Designing a small helical binder for a DUF309 protein

The target, a DUF309 domain-containing protein from Natrialbaceae: MATEETTSETETETESAPDPADSESEPAPDLVEAERRAVHEVELGLEWFQRAQGQLLAFHHATGHGMDHLREAERLLRESGRDDLADNVRDELLPHGVVDDDRWSYDVVENYQRTLLAEARGLERRVRRELTGGRRHVAERRQERAWKERSDKR

The starting binder, an 81-residue miniprotein: MSDREREIARLRRLIRRYRRRMDALIEEYLVLFHRWEAILDSGGDRAEARRLSDQQQEVFDRANAVNDLKKAAEAELDAAQ

Backbone model:
Amino acid sequence: MATEETTSETETETESAPDPADSESEPAPDLVEAERRAVHEVELGLEWFQRAQGQLLAFHHATGHGMDHLREAERLLRESGRDDLADNVRDELLPHGVVDDDRWSYDVVENYQRTLLAEARGLERRVRRELTGGRRHVAERRQERAWKERSDKR
Amino acid sequence: MSDREREIARLRRLIRRYRRRMDALIEEYLVLFHRWEAILDSGGDRAEARRLSDQQQEVFDRANAVNDLKKAAEAELDAAQ
């Protein structure tokens, strides 16, 4: 029997099993640490794109409210006999929203989700799978404990 | 009132109803989004952030479905005018 190559397996194999001291044990090779940092950076980038998605929806929401108010202003101006000013609102500000036309801004939001954000999510899944071997738990636990700089360390 | 005019009036009411539903869903999304953002900014509970992210996606999917219906009604309105 190859008497002991068990150095790798019988021995607690601390590398493959996260040690109790720390999920990653010590950072041995520079490539391993660089890979962990790369996964973390991809996760942070995805979070920023997710923030951008929410900001785009807020932009769309505000644009729609503004257009709603302009439509009401046109109605009131016309009702009060100021067709000239109502026509100004209709012709100069509402051309992009004459018939519930806030769709252009929602199309921007939807396109962002379907292109950049979707691609970023796909990249994060590939990077996590290929660099961590599917061991997402290890990266997340380390991120929670040692690498919380993105929320308060600045 | 002609049949065409009644159809146009119906389509405009339908589009306005979808738009109001979209507005309500977007408002719900933004509440979830701001809570999620606050958790990220404070370094808070990651499990709660994931729950909020999942809820955001559910609401967004519903808004997209309503938007598809709204676009179909708008196309019908364009054809009727």

The site is mostly helical. The binder's first helix lies along target residues Glu47 to Asp68, passing small Gly54 and Ala58, while its second reaches target Tyr106 and Gln113. All structures and binding effects here are computed by a model, not measured. Each trial mutates the template, meaning the best binder so far.

Q: In trial 1, what does Arg19→Phe + Glu37→His do?

A: Predicted binding is weaker, so the template stays. In the first helix, Arg19 forms salt bridges with target Asp68 and Asp102, whereas Phe finds no lasting partner. His37 still touches target Arg51 but lacks Glu's negative charge. Losing these charge pairs probably explains the decline.

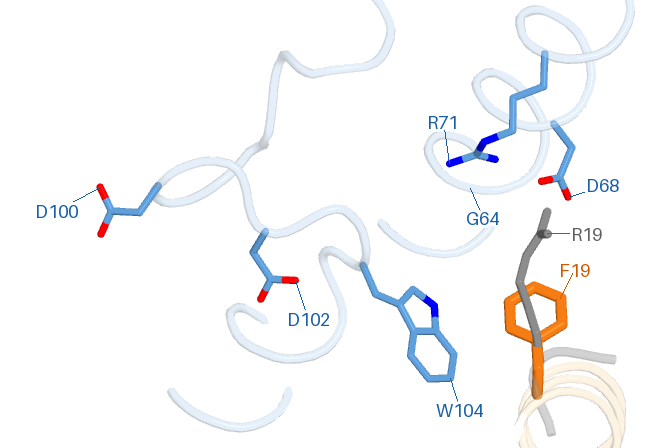
Arg19→Phe near target Asp68, Arg71 and Asp102, with the old side chain gray, the new one orange and target residues blue. Dashes in these pictures mark polar contacts in a single prediction; a bond that most other predictions lack is treated as absent in the text.

Q: How does Ser53→Met + Asn64→Ser fare in trial 2?

A: Predicted binding is stronger, and this becomes the template. In the second helix, Met53 trades a hydrogen bond to target Gln50 for packing against Gln50 and Arg121. Ser64 hydrogen-bonds to target Tyr106 and Glu110, where Asn bonded to Tyr106 and Gln113. Binder Arg46 and Arg50 also gain salt bridges. Either mutation could be responsible.

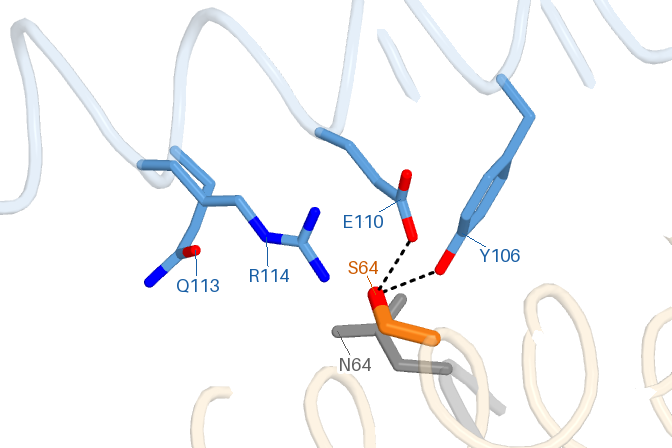
Asn64→Ser beside target Tyr106, Glu110 and Gln113.

Q: What follows from Glu27→Lys + Phe33→Leu in trial 3?

A: The predicted effect is strongly negative, and the pair is dropped. In the template, Glu27 rests against target His61, and Phe33 covers target Arg51 and Gly54. The model cannot place the mutant reliably, so its contacts offer no explanation.

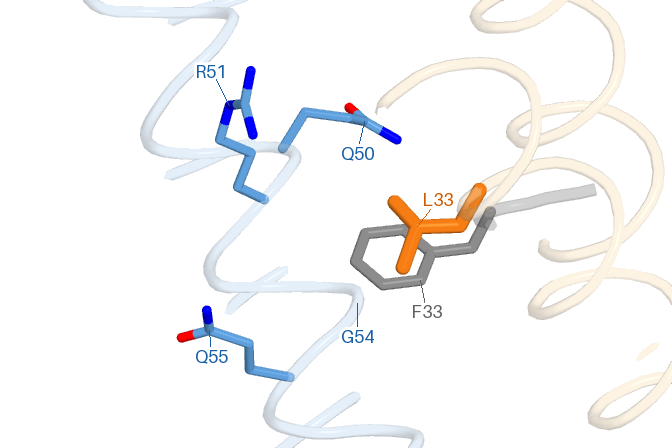
Phe33→Leu near target Arg51 and Gly54.

Q: Trial 4 makes Arg19→Lys + Tyr29→Phe + Phe33→Gln + Phe60→Tyr. What happens?

A: Predicted binding is much weaker, and none is kept. Lys19 preserves both salt bridges, but Phe29 lacks the hydroxyl that bonds to target Gln50. Gln33 gives up packing on target Arg51 and bonds to the Gln50 backbone. Phe60 touches target Tyr106, Val109, Glu110 and Gln113, while Tyr retains only Gln113, suggesting that its hydroxyl fits poorly.

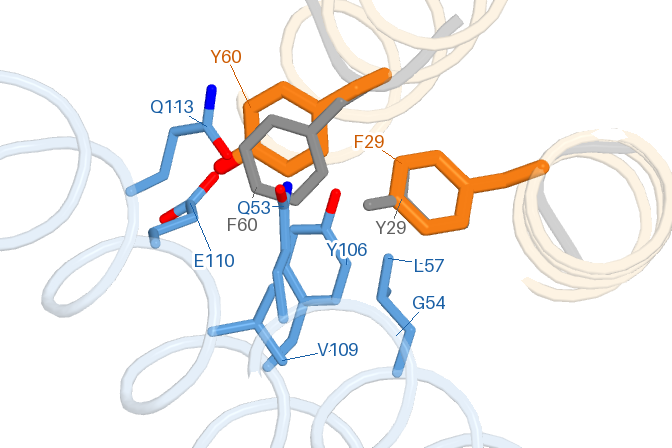
Phe60→Tyr and Tyr29→Phe among target Leu57, Tyr106, Val109 and Gln113.

Q: What does Leu30→Ile + Phe33→Leu do in trial 5?

A: It is expected to reduce affinity sharply and is discarded. Leu30 nestles against target Ala58 and His61, whereas Ile, which branches nearer the backbone, only grazes His61. Leu33 keeps target Gly54 but loses Arg51. Shape seems to matter here even among hydrophobic residues.

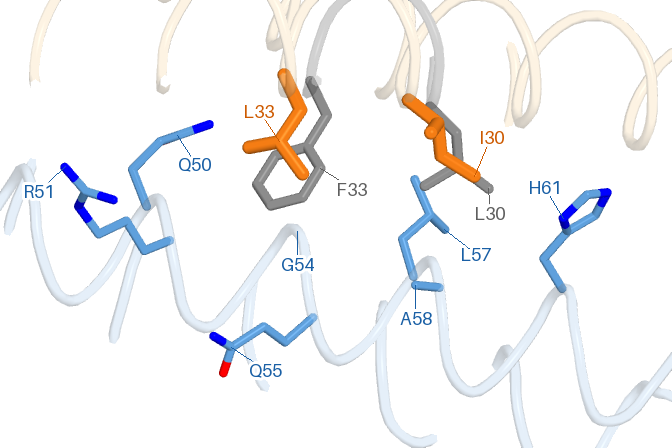
Phe33→Leu and Leu30→Ile facing target Arg51, Gly54, Ala58 and His61.

Q: How does trial 6, Glu27→Lys + Tyr29→Phe, turn out?

A: Predicted binding is weaker, leaving the template unchanged. Phe29 stays on target Leu57 and adds Gly54, but loses the hydrogen bond to Gln50. Lys27 still touches target His61 with the opposite charge, which may suit that neighborhood less well.

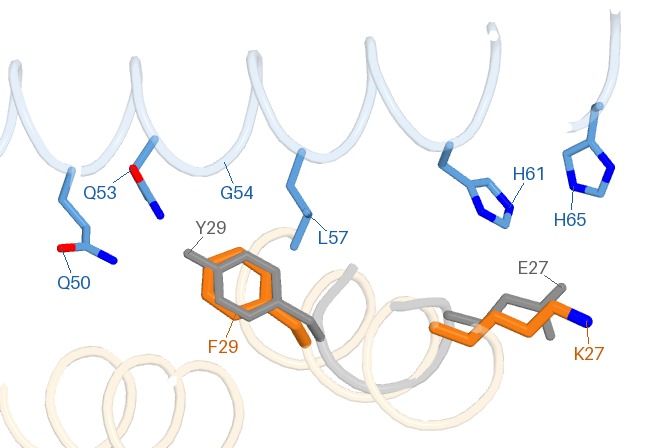
Tyr29→Phe and Glu27→Lys near target Gln50, Leu57 and His61.

Q: What is the effect of Arg19→Lys + Phe33→Asn in trial 7?

A: Predicted binding is about the same, so the template stays. Lys19 keeps the salt bridge to target Asp68 but not Asp102. Asn33 only brushes target Gln50 and Gly54. The ring at 33 thus appears dispensable in this pairing, and the contacts do not explain why.

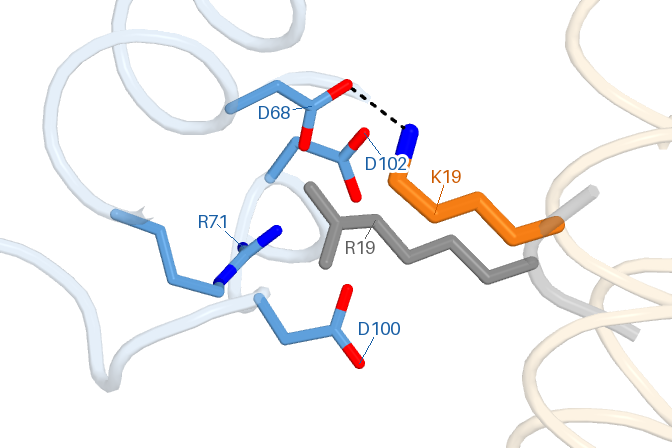
Arg19→Lys near target Asp68, Arg71 and Asp102.

Q: What comes of Leu30→Pro + Phe33→Gln + Phe60→Met + Ala63→Tyr in trial 8?

A: The set is predicted to weaken binding greatly and is dropped. No trustworthy bound arrangement emerges. Three hydrophobic contact residues change together, and a bulky ring replaces Ala63 beside target Tyr106. Proline, lacking a backbone NH, may also distort the first helix.

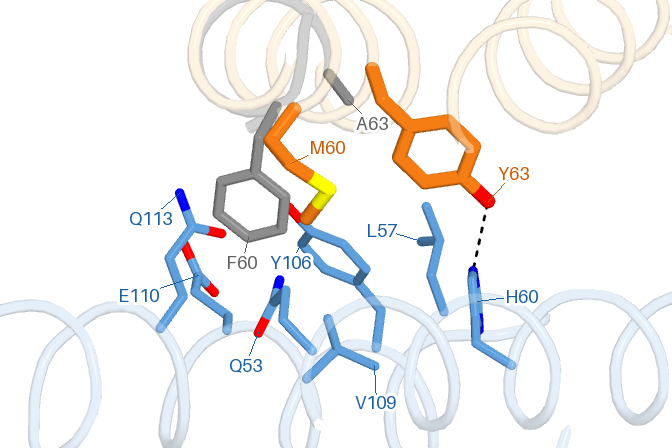
Phe60→Met and Ala63→Tyr near target Leu57, Tyr106 and Val109.

Q: In trial 9, how does Glu27→Lys + Glu37→Ile compare?

A: The predicted effect is negative, and neither is kept. Lys27 stays against target His61, while Ile37 touches target Arg51 without a salt bridge. As in trial 1, packing may be a poor substitute for that charge pair, though Lys27 could share the cost.

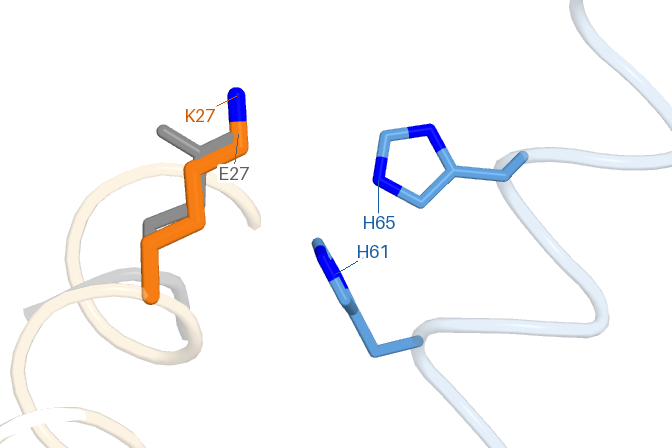
Glu27→Lys beside target His61 and His65.

Q: What does trial 10 show for Leu30→Phe + Asp41→Pro + Met53→Gln + Ala63→Arg?

A: Predicted binding is far weaker, and the template stands. The binder's placement is too uncertain to read contacts. Phe30 might crowd target Ala58 and His61, and Pro41 removes an acid that pairs with target Arg51. The polar replacements at 53 and 63 may also contribute.

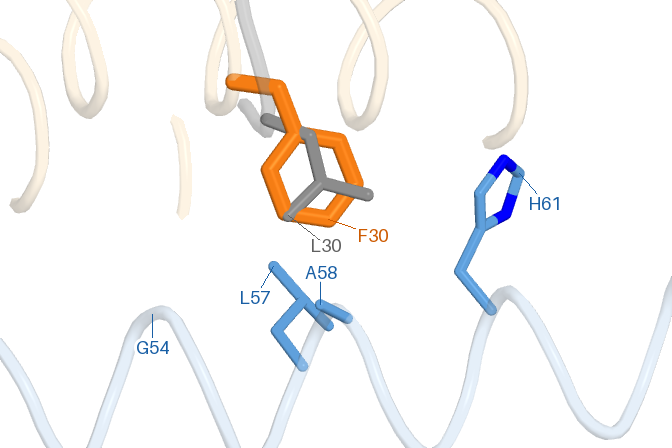
Leu30→Phe facing target Leu57, Ala58 and His61.

Q: How does Leu30→Glu + Asn67→Glu do in trial 11?

A: The pair is expected to reduce affinity greatly and is discarded. Glu30 hydrogen-bonds to target His61 but loses Ala58, and binder Glu27 slips off His61. Glu67 touches target Tyr106 as Asn did. Placing a charge on leucine's hydrophobic patch is the likelier cost.

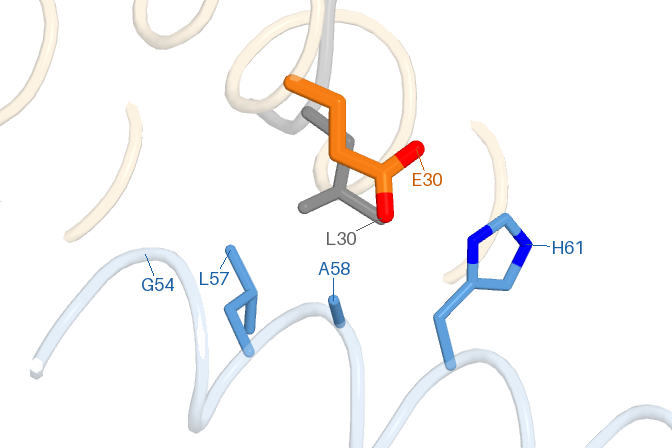
Leu30→Glu near target Ala58 and His61.

Q: What does Met22→Lys + Lys71→Val do in trial 12?

A: It is predicted to strengthen binding, and both mutations enter the template. Lys22 keeps Met's packing on target Tyr106 and adds a salt bridge to Asp102 in a target loop. Val71 still touches target Arg103 but gives up salt bridges to Asp107 and Glu110. Lysine plausibly suits position 22 by offering both a hydrocarbon stem and a charged tip.

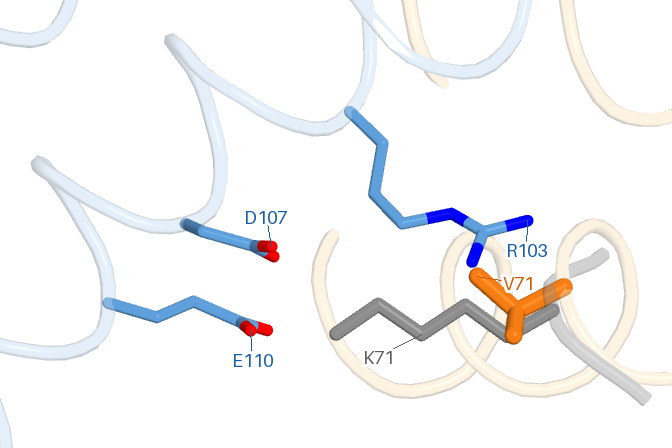
Lys71→Val near target Arg103, Asp107 and Glu110.

Q: What happens with Tyr29→Ile + Gln57→Asn in trial 13?

A: The predicted effect is roughly neutral, so neither carries forward. Ile29 keeps target Leu57 but loses the bond to Gln50. Asn57 retains Gln's hydrogen bond to target Gln113, adds one to Gln50 and touches Arg121. Gains and losses may cancel.

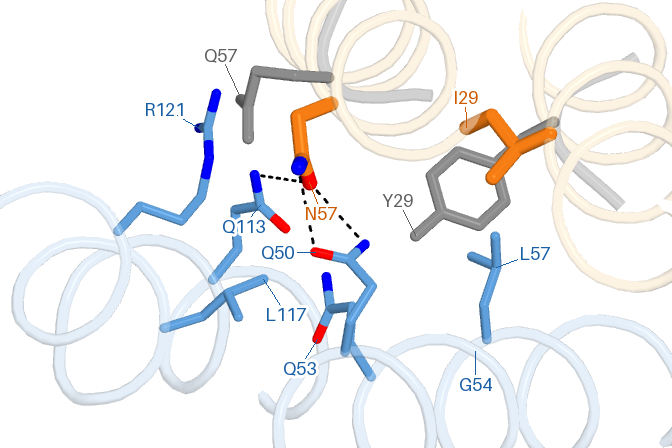
Gln57→Asn and Tyr29→Ile among target Gln50, Leu57, Gln113 and Arg121.

Q: How does Gln57→His + Ser64→Leu fare in trial 14?

A: Predicted binding is much weaker, and the pair is dropped. His57 gains contacts with target Gln50, Leu117 and Arg121. Leu64 replaces Ser's hydrogen bonds with packing on target Glu110 and Arg114. A bulky nonpolar group between charged residues may be the problem, although its effect is not isolated.

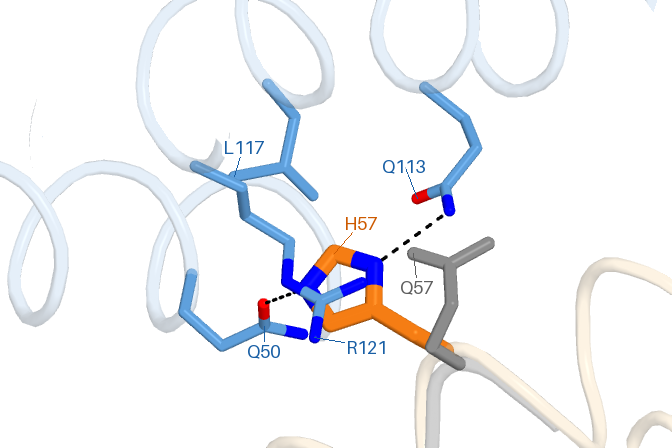
Gln57→His among target Gln50, Gln113, Leu117 and Arg121.

Q: Trial 15 makes Glu27→Arg + Glu37→Asn + Gln56→Met + Phe60→Tyr. With what result?

A: The predicted effect is strongly negative, so the template stays. Arg27 remains on target His61, Asn37 has only a hydrogen bond to target Arg51, and Met56 touches target Gln50 without Gln's hydrogen bond. Tyr60 again makes fewer contacts than Phe, losing target Leu57, Tyr106 and Glu110. These losses probably add up.

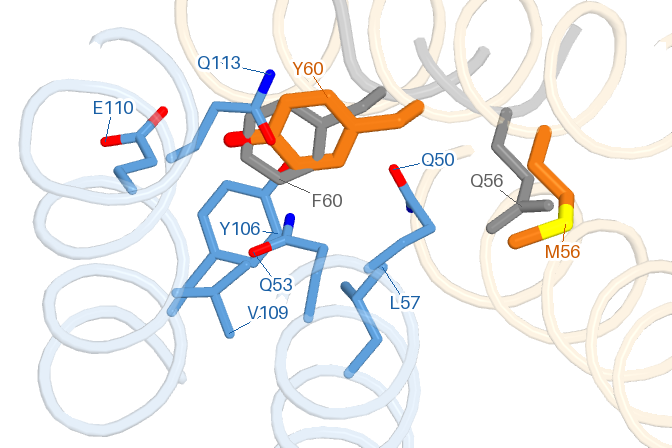
Phe60→Tyr and Gln56→Met near target Gln50, Tyr106, Val109 and Gln113.

Q: What follows from Lys22→Ser + Glu27→Gln + Ala63→Met + Val71→Arg in trial 16?

A: The set is expected to reduce affinity and is not kept. Short Ser22 loses target Asp102 and Tyr106, and Gln27 scarcely meets target His61. Met63 reaches target Leu57. Arg71 restores salt bridges to target Asp107 and Glu110 but sits near positive Arg114. Together with trial 12, this hints that lysine at 22 matters more than a positive charge at 71.

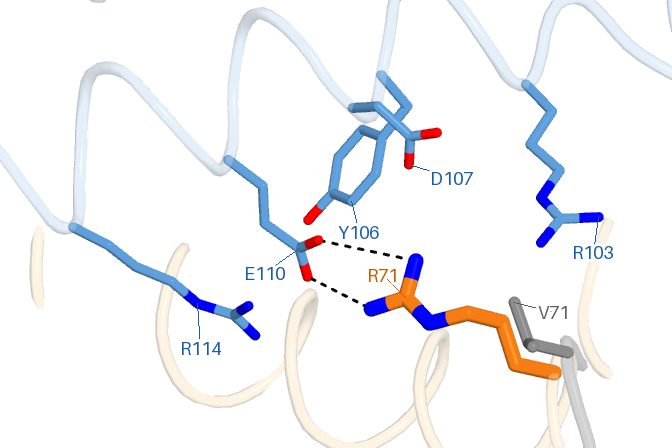
Val71→Arg near target Asp107, Glu110 and Arg114.

Q: In trial 17, what does Gln57→Trp + Arg62→Lys + Ala63→Ile + Glu74→Gln do?

A: Predicted binding is stronger, making this the template. Trp57 spreads over target Gln113, Leu117, Ala118 and Arg121 and hydrogen-bonds to Gln50. Ile63 packs against target Tyr106, which Ala hardly reached, while binder Phe60 and Ser64 lose that contact. Position 62 has no stable partner either way, and Gln74 gives up target Val99 and Arg103. The added hydrophobic packing probably outweighs the losses.

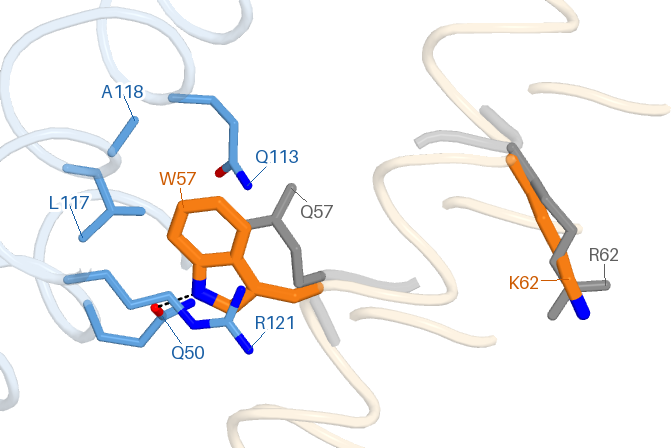
Gln57→Trp and Arg62→Lys, shown with target Gln50, Gln113, Leu117 and Arg121.

Q: How does Phe60→Leu + Ile63→Met turn out in trial 18?

A: It is predicted to weaken binding and is discarded. Leu60 keeps target Gln113 and adds Gln53 but leaves Val109 and Glu110. Met63 touches target Leu57 as well as Tyr106. Binder Trp57 loses target Gln113 and Ala118, suggesting that the template's side chains support one another's fit.

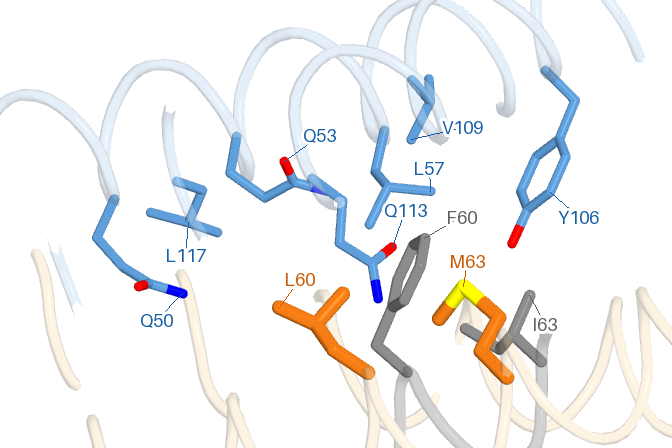
Phe60→Leu and Ile63→Met near target Gln53, Tyr106, Val109 and Gln113.

Q: What is the effect of Asp54→Glu + Trp57→Thr in trial 19?

A: Predicted binding is weaker, and the template stays. Glu54 loses Asp's salt bridge to target Arg121 despite having the same charge. Thr57 hydrogen-bonds to Arg121 but is too small to cover the surface under Trp. Both losses may count.

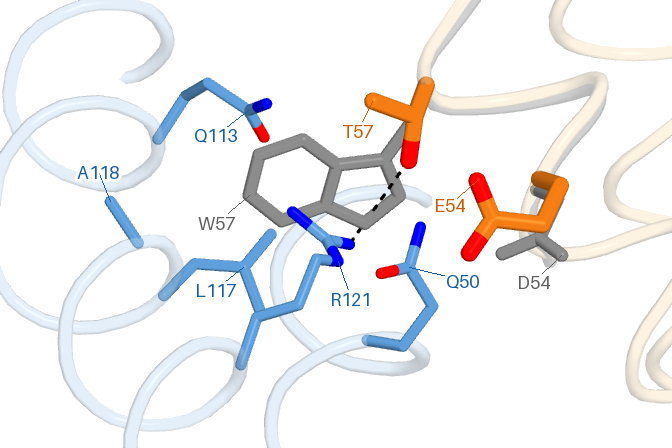
Trp57→Thr and Asp54→Glu near target Gln113, Leu117 and Arg121.

The best design comes from trial 17 and carries the mutations of trials 2, 12 and 17. Its predicted binding is far stronger than the starting binder's, and its interface is modelled with confidence.

The final sequence: MSDREREIARLRRLIRRYRRRKDALIEEYLVLFHRWEAILDSGGDRAEARRLMDQQWEVFDKISAVNDLKVAAQAELDAAQ

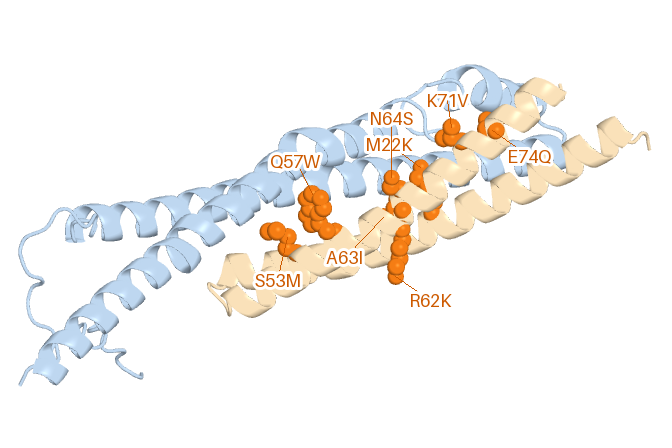
The final complex, with the target pale blue, the binder pale orange and side chains that differ from the start as orange spheres.

What does this target want from a binder? Every trial combines mutations, so individual roles are inferred. The predictions favor a hydrophobic core, with binder Leu30 on target Ala58 and His61, Phe60 on target Val109 and Gln113, Trp57 across target Leu117 and Ala118, Ile63 on target Tyr106, and Met53 by target Gln50. Around it they favor matched charges: Glu37 and Asp41 for target Arg51, Asp54 for target Arg121, Lys22 for target Asp102, and Arg or Lys at 19 for target Asp68. Small, polar Ser suits binder position 64.

The predictions disfavor replacing binder Leu30 or Phe60, even with similar residues, as well as removing the acids at 27 and 37, putting proline in the first helix, or placing leucine at 64. Binder Tyr29 and Phe33 are reasonable to keep, although Ile29 and Asn33 each appear in a design with essentially unchanged predicted binding.